How does one small binder grip a surface where hydrophobic side chains lie among charges of both signs? That is the problem posed by this site on an ASCH domain-containing protein from Verrucomicrobia bacterium SCN 57-15. A helix presents leucines beside lysine and glutamate, while nearby loops offer aromatic rings and exposed backbone.

Target sequence: MILSFGLAKAPALAKTKTVTRRDWSDKYASQFRPGTIHSAWTAAPYARGKFIGKIEIISIQREALVNLSKSREYAREELRKEGGLWTLPEFLKLFEELRFGHPFRVEFKWL

Starting nanobody (VHH): QVQLQESGGGLVQAGGSLRLSCAASGIIGRVVYSAWYRQTPGKQRERIAIIFSDGDTGYVDSVKGRFTISRDDAKNTMYLQMNSLIPEDTAVYYCNLAQARYRDAEEFWGRGTQVTVSS

Folding the sequences together gives this model.
Amino acid sequence: MILSFGLAKAPALAKTKTVTRRDWSDKYASQFRPGTIHSAWTAAPYARGKFIGKIEIISIQREALVNLSKSREYAREELRKEGGLWTLPEFLKLFEELRFGHPFRVEFKWL
Amino acid sequence: QVQLQESGGGLVQAGGSLRLSCAASGIIGRVVYSAWYRQTPGKQRERIAIIFSDGDTGYVDSVKGRFTISRDDAKNTMYLQMNSLIPEDTAVYYCNLAQARYRDAEEFWGRGTQVTVSS
């Protein structure tokens, strides 16, 4: 599959981003099982996206955004893995603005 | 296709003020946020200010209290008011906008405007 990074392009290009949160259906998310390999792009190819690299899925599960508020250490680590662009209030505000329901937390490694 | 155009850059004395503008065209979805970045040679581009669609703002510590991001929705234009400028504020300033469509989002960039602060 292709994973597009329309936001947080710089940490994706630098391959320092290892977690992304997606508002996917269960059916669509089922294609990203742990151990599966996918292509990362800055946008879809038809939108003039650039290939970044290959990724392997480590884990995928729905995670309530409120979990980020329960532990400062967890939030700090998660914000770093998301690319380090956001403070916690900004990150939570972003998801409110995106109108995500119950997003999947997708953790991956660069190959 | 969203296009962003910055204006208002230039040369200014330390302690002075500038107001940057970013005009947007081609918006076809919901604007999630707009932001200002800056970049000095040899360094990574840094986001210094952000404004969300509901008007909430965020700033990096180095500009907090001196810079103000604002927006005029009728003109599709975002602003950065820069007060108490110091030579370390010398950079190329870029506007950035994130648009949401169909459960996805994409950011767009302006071409940049130079700000030079002389001592």

Numbering runs sequentially along each chain, not by an antibody scheme. At the start, the binder's CDR1 and CDR2 loops meet the target helix around Lys93 and Glu97, its framework reaches target Trp86, and CDR3 lies along target Gly6 and Leu7. All structures here are computed, and effects on binding are predictions from a model's score for the interface, not measurements. Each design changes binder residues in the current lead, the best design so far.

## Design 1: position 102

Tyr102→Arg replaces a CDR3 residue that has no steady contact with the target. The design is superior to the start by the score and becomes the current lead. Arginine finds no lasting partner either, so the contacts do not explain the gain.

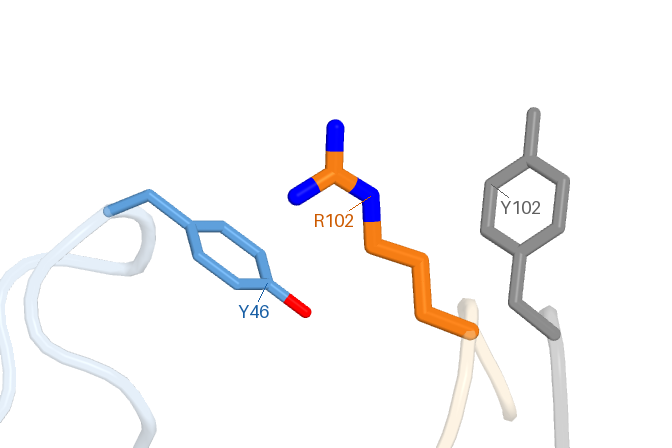
Tyr102→Arg is shown with target Tyr46, the old side chain in gray, the new in orange and the target in blue. Each close-up shows one of several predicted models, with close polar atoms joined by dashes; the text goes by what most predictions agree on, which may be fewer bonds.

## Design 2: position 100

Ala100→Pro alters a CDR3 residue that only grazes target Leu98. By the score, the result is far inferior. Proline keeps that faint contact, but binder Glu106 loses its salt bridge to target Lys9. The rigid ring may reshape the loop farther along.

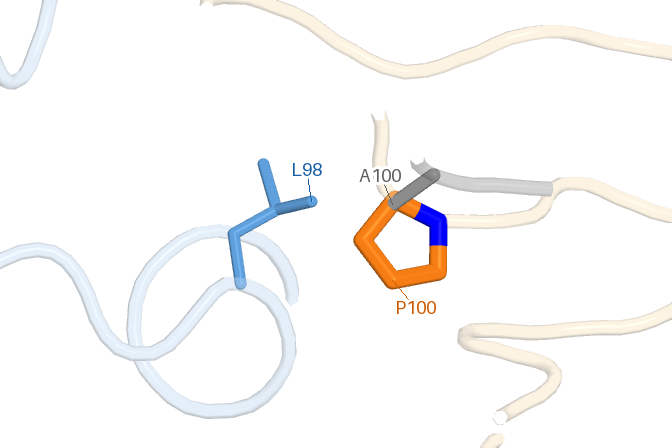
Ala100→Pro is shown with target Leu98.

## Design 3: positions 52, 53 and 54

Phe52→Leu, Ser53→Met and Asp54→Gly all fall in CDR2. The phenylalanine rests against target Lys93 and Glu97, the serine hydrogen-bonds to that glutamate, and the aspartate pairs with that lysine. This design scores as far inferior. It has no reliable predicted pose, so the loss cannot be traced to a particular contact.

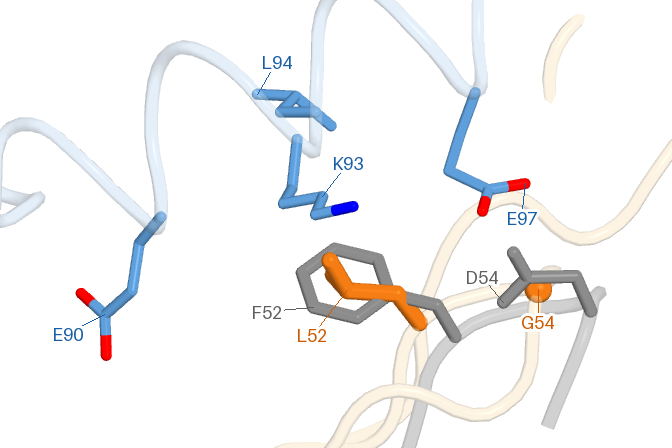
Phe52→Leu and Asp54→Gly appear with target Glu90, Lys93, Leu94 and Glu97.

## Design 4: positions 30, 33 and 54

Here Arg30→Ile and Tyr33→Gly in CDR1 join Asp54→Thr. The arginine hydrogen-bonds to the backbone of target Glu97 and lies against target Arg99, the tyrosine covers target Trp86 and Leu94, and the aspartate pairs with target Lys93. The combination is far inferior by the score, and its placement is uncertain. Removing the ring from a hydrophobic patch is one plausible cause.

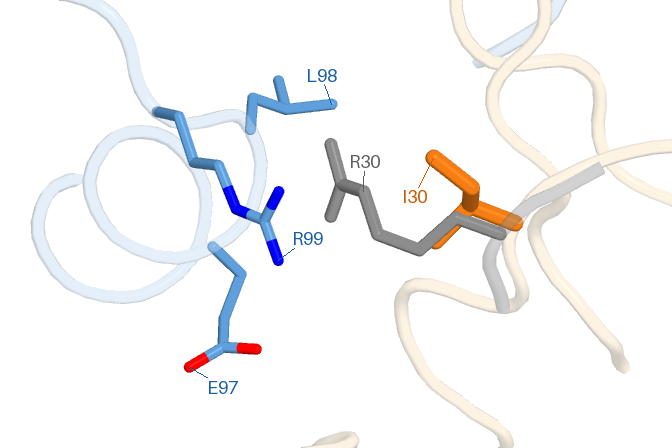
Arg30→Ile is overlaid on the lead's pose, with target Glu97, Leu98 and Arg99.

## Design 5: positions 101, 104 and 105

CDR3 receives Arg101→Gly, Asp104→Lys and Ala105→Leu. The arginine has no steady partner, the aspartate hydrogen-bonds to target Ser4, and the alanine sits against target Leu7. The score rates this design far inferior, and no dependable complex emerges. Reversed charge or added bulk may disturb a close fit.

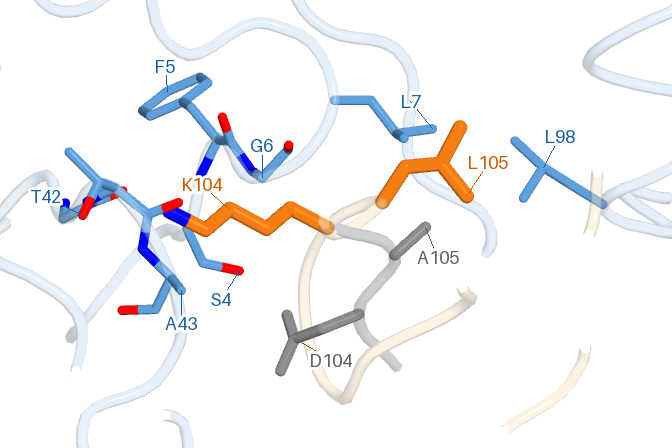
Ala105→Leu and Asp104→Lys are overlaid on the lead's pose, with target residues including Ser4, Gly6 and Leu7.

## Design 6: positions 30, 101 and 106

The changes are Arg30→Trp, Arg101→Ile and Glu106→Tyr. Binder Arg30 meets target Glu97 and Arg99, binder Arg101 lacks a steady partner, and binder Glu106 touches target Gly6 and forms a salt bridge with target Lys9. The outcome is far inferior by the score.

Tryptophan still touches target Arg99 but lacks the backbone hydrogen bond, isoleucine finds no partner, and tyrosine meets target Gly6 and Ala43 without a salt bridge. Binder Arg103 also leaves target Tyr28. Exchanging polar contacts for bulky rings may be the cost.

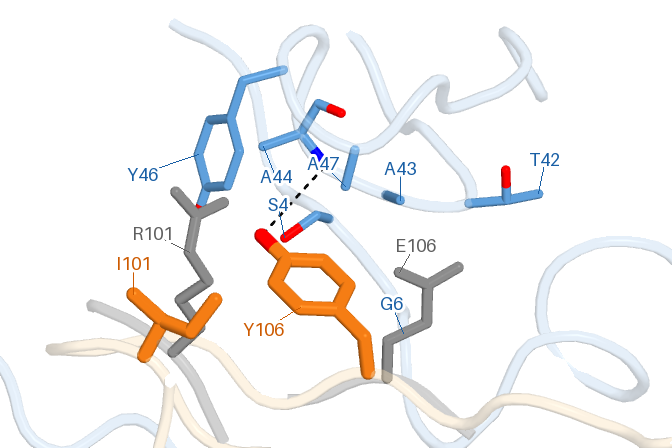
Glu106→Tyr and Arg101→Ile appear with target residues including Gly6, Ala43 and Tyr46.

## Design 7: position 53

Ser53→Pro replaces a CDR2 residue that hydrogen-bonds to target Glu97 through both side chain and backbone. By the score, it is far inferior. Proline touches the glutamate but makes neither bond, and binder Arg103 loses target Tyr28. Proline lacks a backbone NH and restricts the chain's shape, either of which could harm this turn.

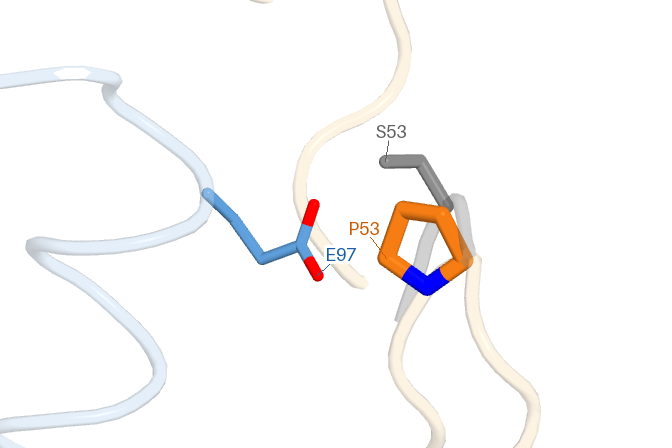
Ser53→Pro is shown with target Glu97.

## Design 8: position 56

Asp56→Gln neutralizes a CDR2 residue that forms a salt bridge with target Lys93. The score is essentially level, and the current lead stays. Glutamine still lies against the lysine, while binder Arg103 loses target Tyr28. This salt bridge appears dispensable.

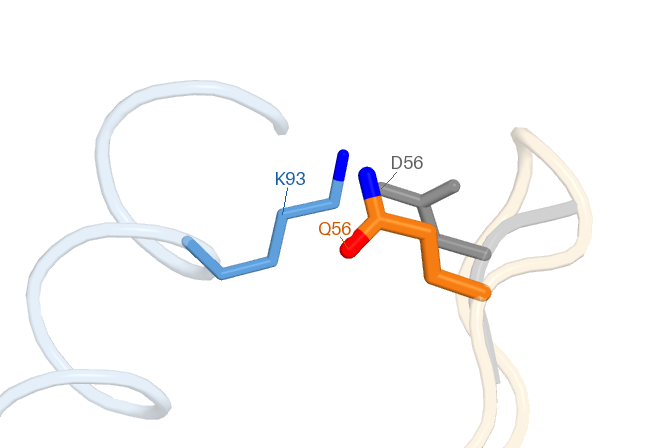
Asp56→Gln is shown with target Lys93.

## Design 9: positions 53, 56 and 106

Ser53→Gly, Asp56→Thr and Glu106→Asp replace the partners of target Glu97, Lys93 and Lys9, respectively. The design is superior by the score, and all three changes pass into the current lead.

Glycine only brushes the glutamate, but binder Asp54 gains a backbone hydrogen bond to it. Threonine stays against target Lys93, and the new aspartate lightly touches target Gly6, Leu7, Thr42 and Ala43. Neither keeps its predecessor's salt bridge. A more flexible CDR2 turn may compensate, though no single change can be credited.

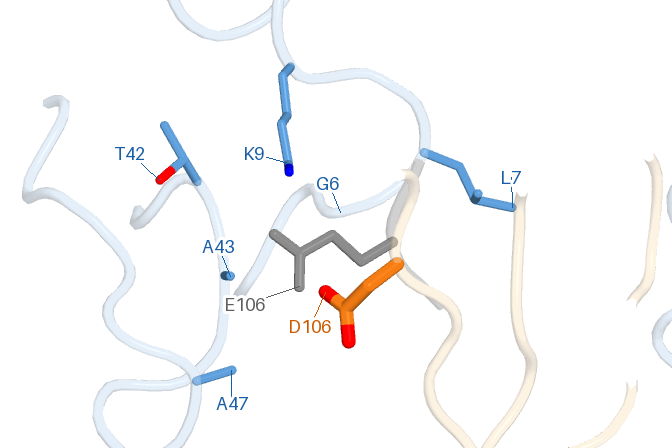
Glu106→Asp appears with target residues including Gly6, Lys9 and Ala43.

## Design 10: positions 33, 53 and 103

Tyr33→Lys, Gly53→Ala and Arg103→Ala alter all three CDRs. The tyrosine covers target Leu7, Trp86 and Leu94, the glycine skims target Glu97, and the arginine now pairs with target Asp23. The score places this design far below the current lead.

All three replacements make only faint contacts. Binder Arg47 and Ile50 also leave target Trp86, and the former loses its bond to the backbone of target Leu85. A charged lysine probably suits this hydrophobic patch poorly.

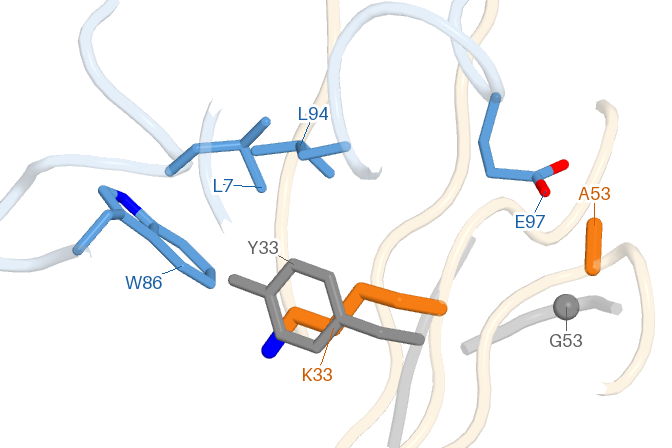
Tyr33→Lys and Gly53→Ala appear with target Leu7, Trp86, Leu94 and Glu97.

## Design 11: position 103

Arg103→Tyr alone replaces the CDR3 partner of target Asp23. It is inferior by the score. Tyrosine merely grazes target Asp23 and Phe100, and binder Glu107 loses its backbone hydrogen bond to target Gly6, although binder Phe52 gains contact with target Glu90. The arginine may help hold CDR3 in position.

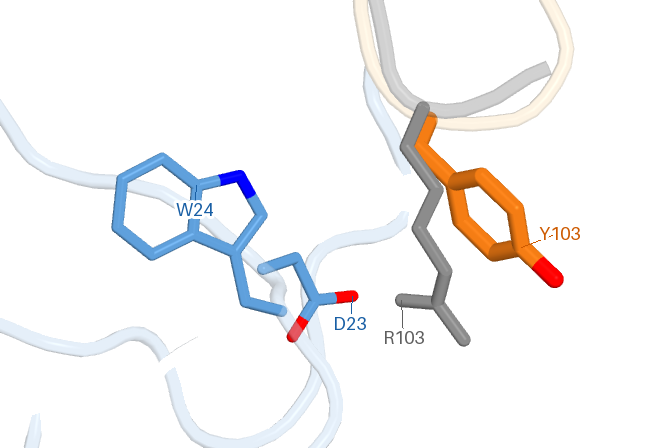
Arg103→Tyr is shown with target Asp23 and Trp24.

## Design 12: positions 32, 101 and 106

Val32→Thr in CDR1 accompanies Arg101→Gln and Asp106→Arg. The valine rests on target Glu97 and Leu98, the arginine brushes target Tyr46, and the aspartate sits loosely by target Gly6 and Ala43. Together they are inferior by the score.

Threonine loses the leucine, glutamine has no steady partner, and the new arginine bonds to the backbone of target Ala47. Reduced hydrophobic contact may outweigh that new bond.

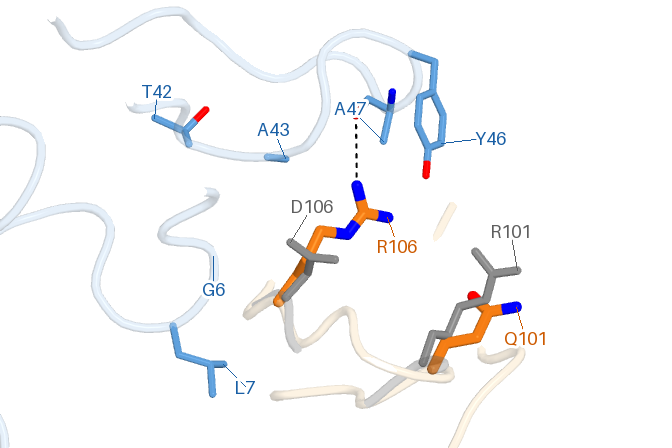
Asp106→Arg and Arg101→Gln appear with target residues including Ala43, Tyr46 and Ala47.

## Design 13: positions 30, 102 and 106

This design combines Arg30→Asp, Arg102→Tyr and Asp106→Tyr. The first old residue bonds to the backbone of target Glu97, the second has no steady contact, and the third skims the loops around target Gly6 and Ala43. It proves far inferior by the score, with no trustworthy pose. Undoing the earlier gain at binder position 102 and removing a hydrogen-bond donor at 30 may both contribute.

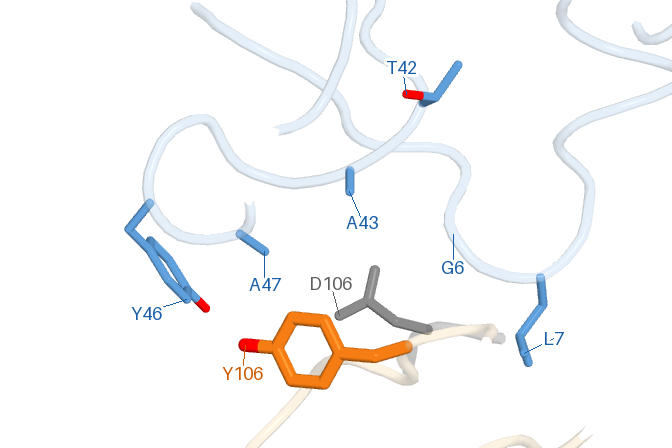
Asp106→Tyr is overlaid on the lead's pose, with target residues including Gly6, Ala43 and Tyr46.

## Design 14: position 54

Asp54→Gly removes a carboxylate that pairs with target Lys93 but lies near the like charges of target Glu96 and Glu97. The design is on a par with the current lead by the score and is not carried forward. The backbone hydrogen bond to target Glu97 survives. Lost attraction and relieved repulsion may roughly cancel.

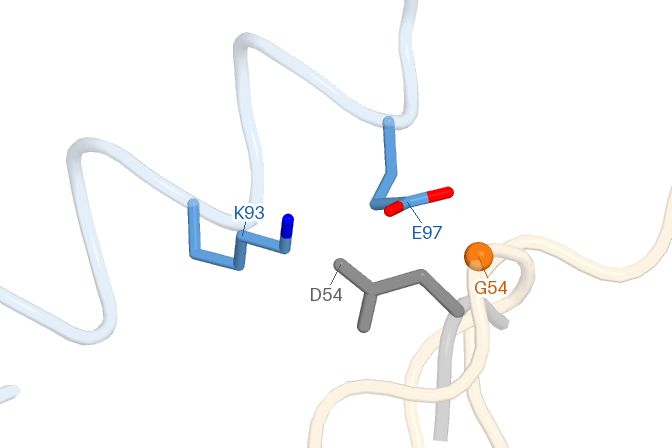
Asp54→Gly is shown with target Lys93 and Glu97.

## Design 15: positions 54, 101 and 107

Asp54→Ser comes with Arg101→Val and Glu107→Ala. The aspartate faces the same mixed charges, and the arginine grazes target Tyr46. The glutamate touches target Leu7 and bonds through its backbone to target Gly6 and Lys9. Superior by the score, this design becomes the current lead.

Serine hydrogen-bonds to both target Lys93 and Glu97, valine settles against target Tyr46, and alanine keeps the backbone bond to target Gly6. Binder Asp104 and Asp106 gain packing against target Ala44 and Ala43, respectively. Less repulsion and a snugger CDR3 are likely contributors, but their shares are unknown.

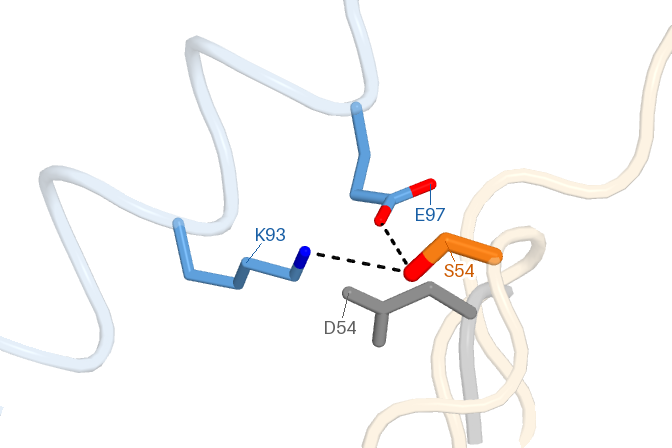
Asp54→Ser is shown with target Lys93 and Glu97.

## Design 16: positions 33, 106 and 107

The changes are Tyr33→Asn, Asp106→His and Ala107→Tyr. The old tyrosine covers target Leu7, Trp86 and Leu94, the aspartate hydrogen-bonds to target Tyr46 and the backbone of target Ala44, and the alanine's backbone bonds to target Gly6. By the score, the design is far inferior.

Asparagine scarcely reaches the hydrophobic patch, and histidine touches target Ala43 and Ala47 without aspartate's bonds. The new tyrosine keeps the backbone bond and reaches target Leu7, but binder Ile28, Arg103 and Asp104 lose packing. Both the patch and the CDR3 fit probably suffer.

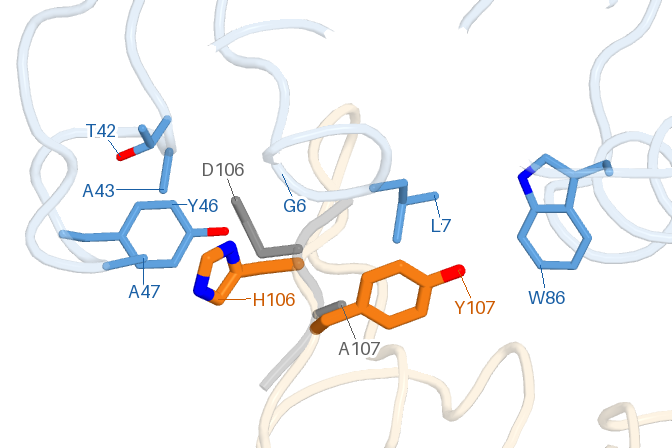
Asp106→His and Ala107→Tyr appear with target residues including Gly6, Leu7, Ala43 and Tyr46.

## Design 17: positions 32, 54 and 108

Val32→Gln, Ser54→Tyr and Phe108→Tyr each enlarge a side chain. The valine contacts target Glu97 and Leu98, the serine bridges target Lys93 and Glu97, and the phenylalanine in CDR3 rests on target Ala47. The result is far inferior by the score, and the binder cannot be placed with confidence. Crowding is a possible cause.

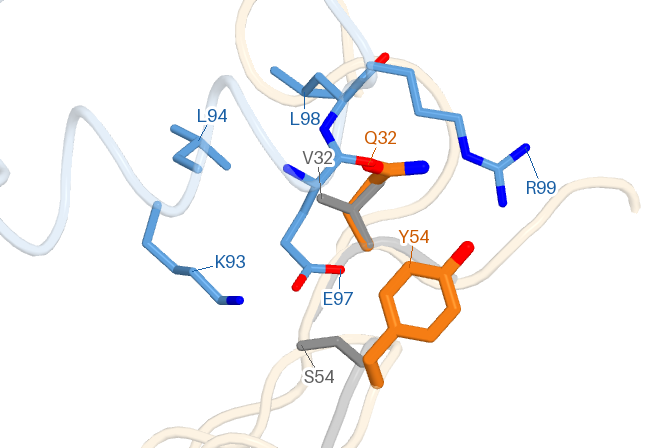
Ser54→Tyr and Val32→Gln are overlaid on the lead's pose, with target residues including Lys93, Glu97 and Leu98.

## What the target wants

Design 15 is the best overall, far superior to the start by the score and with a confidently predicted interface. It carries Ser53→Gly, Asp54→Ser, Asp56→Thr, Arg101→Val, Tyr102→Arg, Glu106→Asp and Glu107→Ala.

Final sequence: QVQLQESGGGLVQAGGSLRLSCAASGIIGRVVYSAWYRQTPGKQRERIAIIFGSGTTGYVDSVKGRFTISRDDAKNTMYLQMNSLIPEDTAVYYCNLAQAVRRDADAFWGRGTQVTVSS

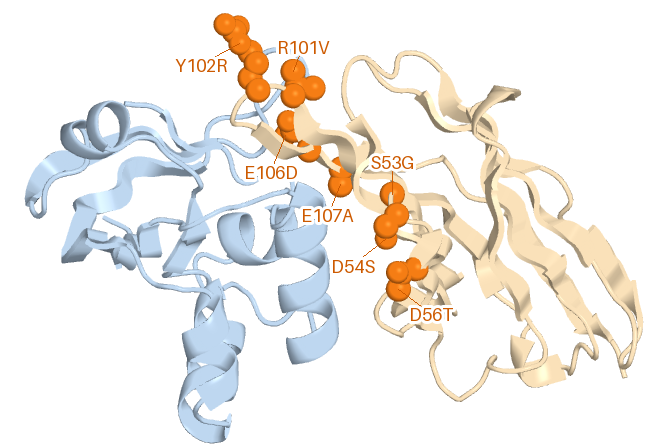
The final complex shows the target in pale blue and the binder in pale orange, with side chains that differ from the start as orange spheres.

The predictions favor keeping the hydrophobic patch covered: binder Tyr33, Arg47 and Ile50 surround target Trp86, while binder Val32 and Phe52 meet the helix leucines. Binder Arg30 adds hydrogen bonds to the target backbone. Every design replacing Arg30, Val32, Tyr33 or Phe52 is inferior, though always with other changes present. Facing target Lys93 and Glu97, the favored CDR2 is small and neutral, with Gly53, Ser54 and Thr56. A hydroxyl can bond to either charge, and salt bridges here appear optional.

In CDR3, the predictions favor a compact hydrophobic Val101 against target Tyr46, arginines at 102 and 103, and short hydrogen-bonding aspartates at 104 and 106. Alanine suffices at binder position 107, which bonds through its backbone. They disfavor proline at binder positions 53 and 100 and tyrosine at 103. On the weaker evidence of combined changes, they also disfavor small or charged residues at 33 and bulky ones at 54 and 106.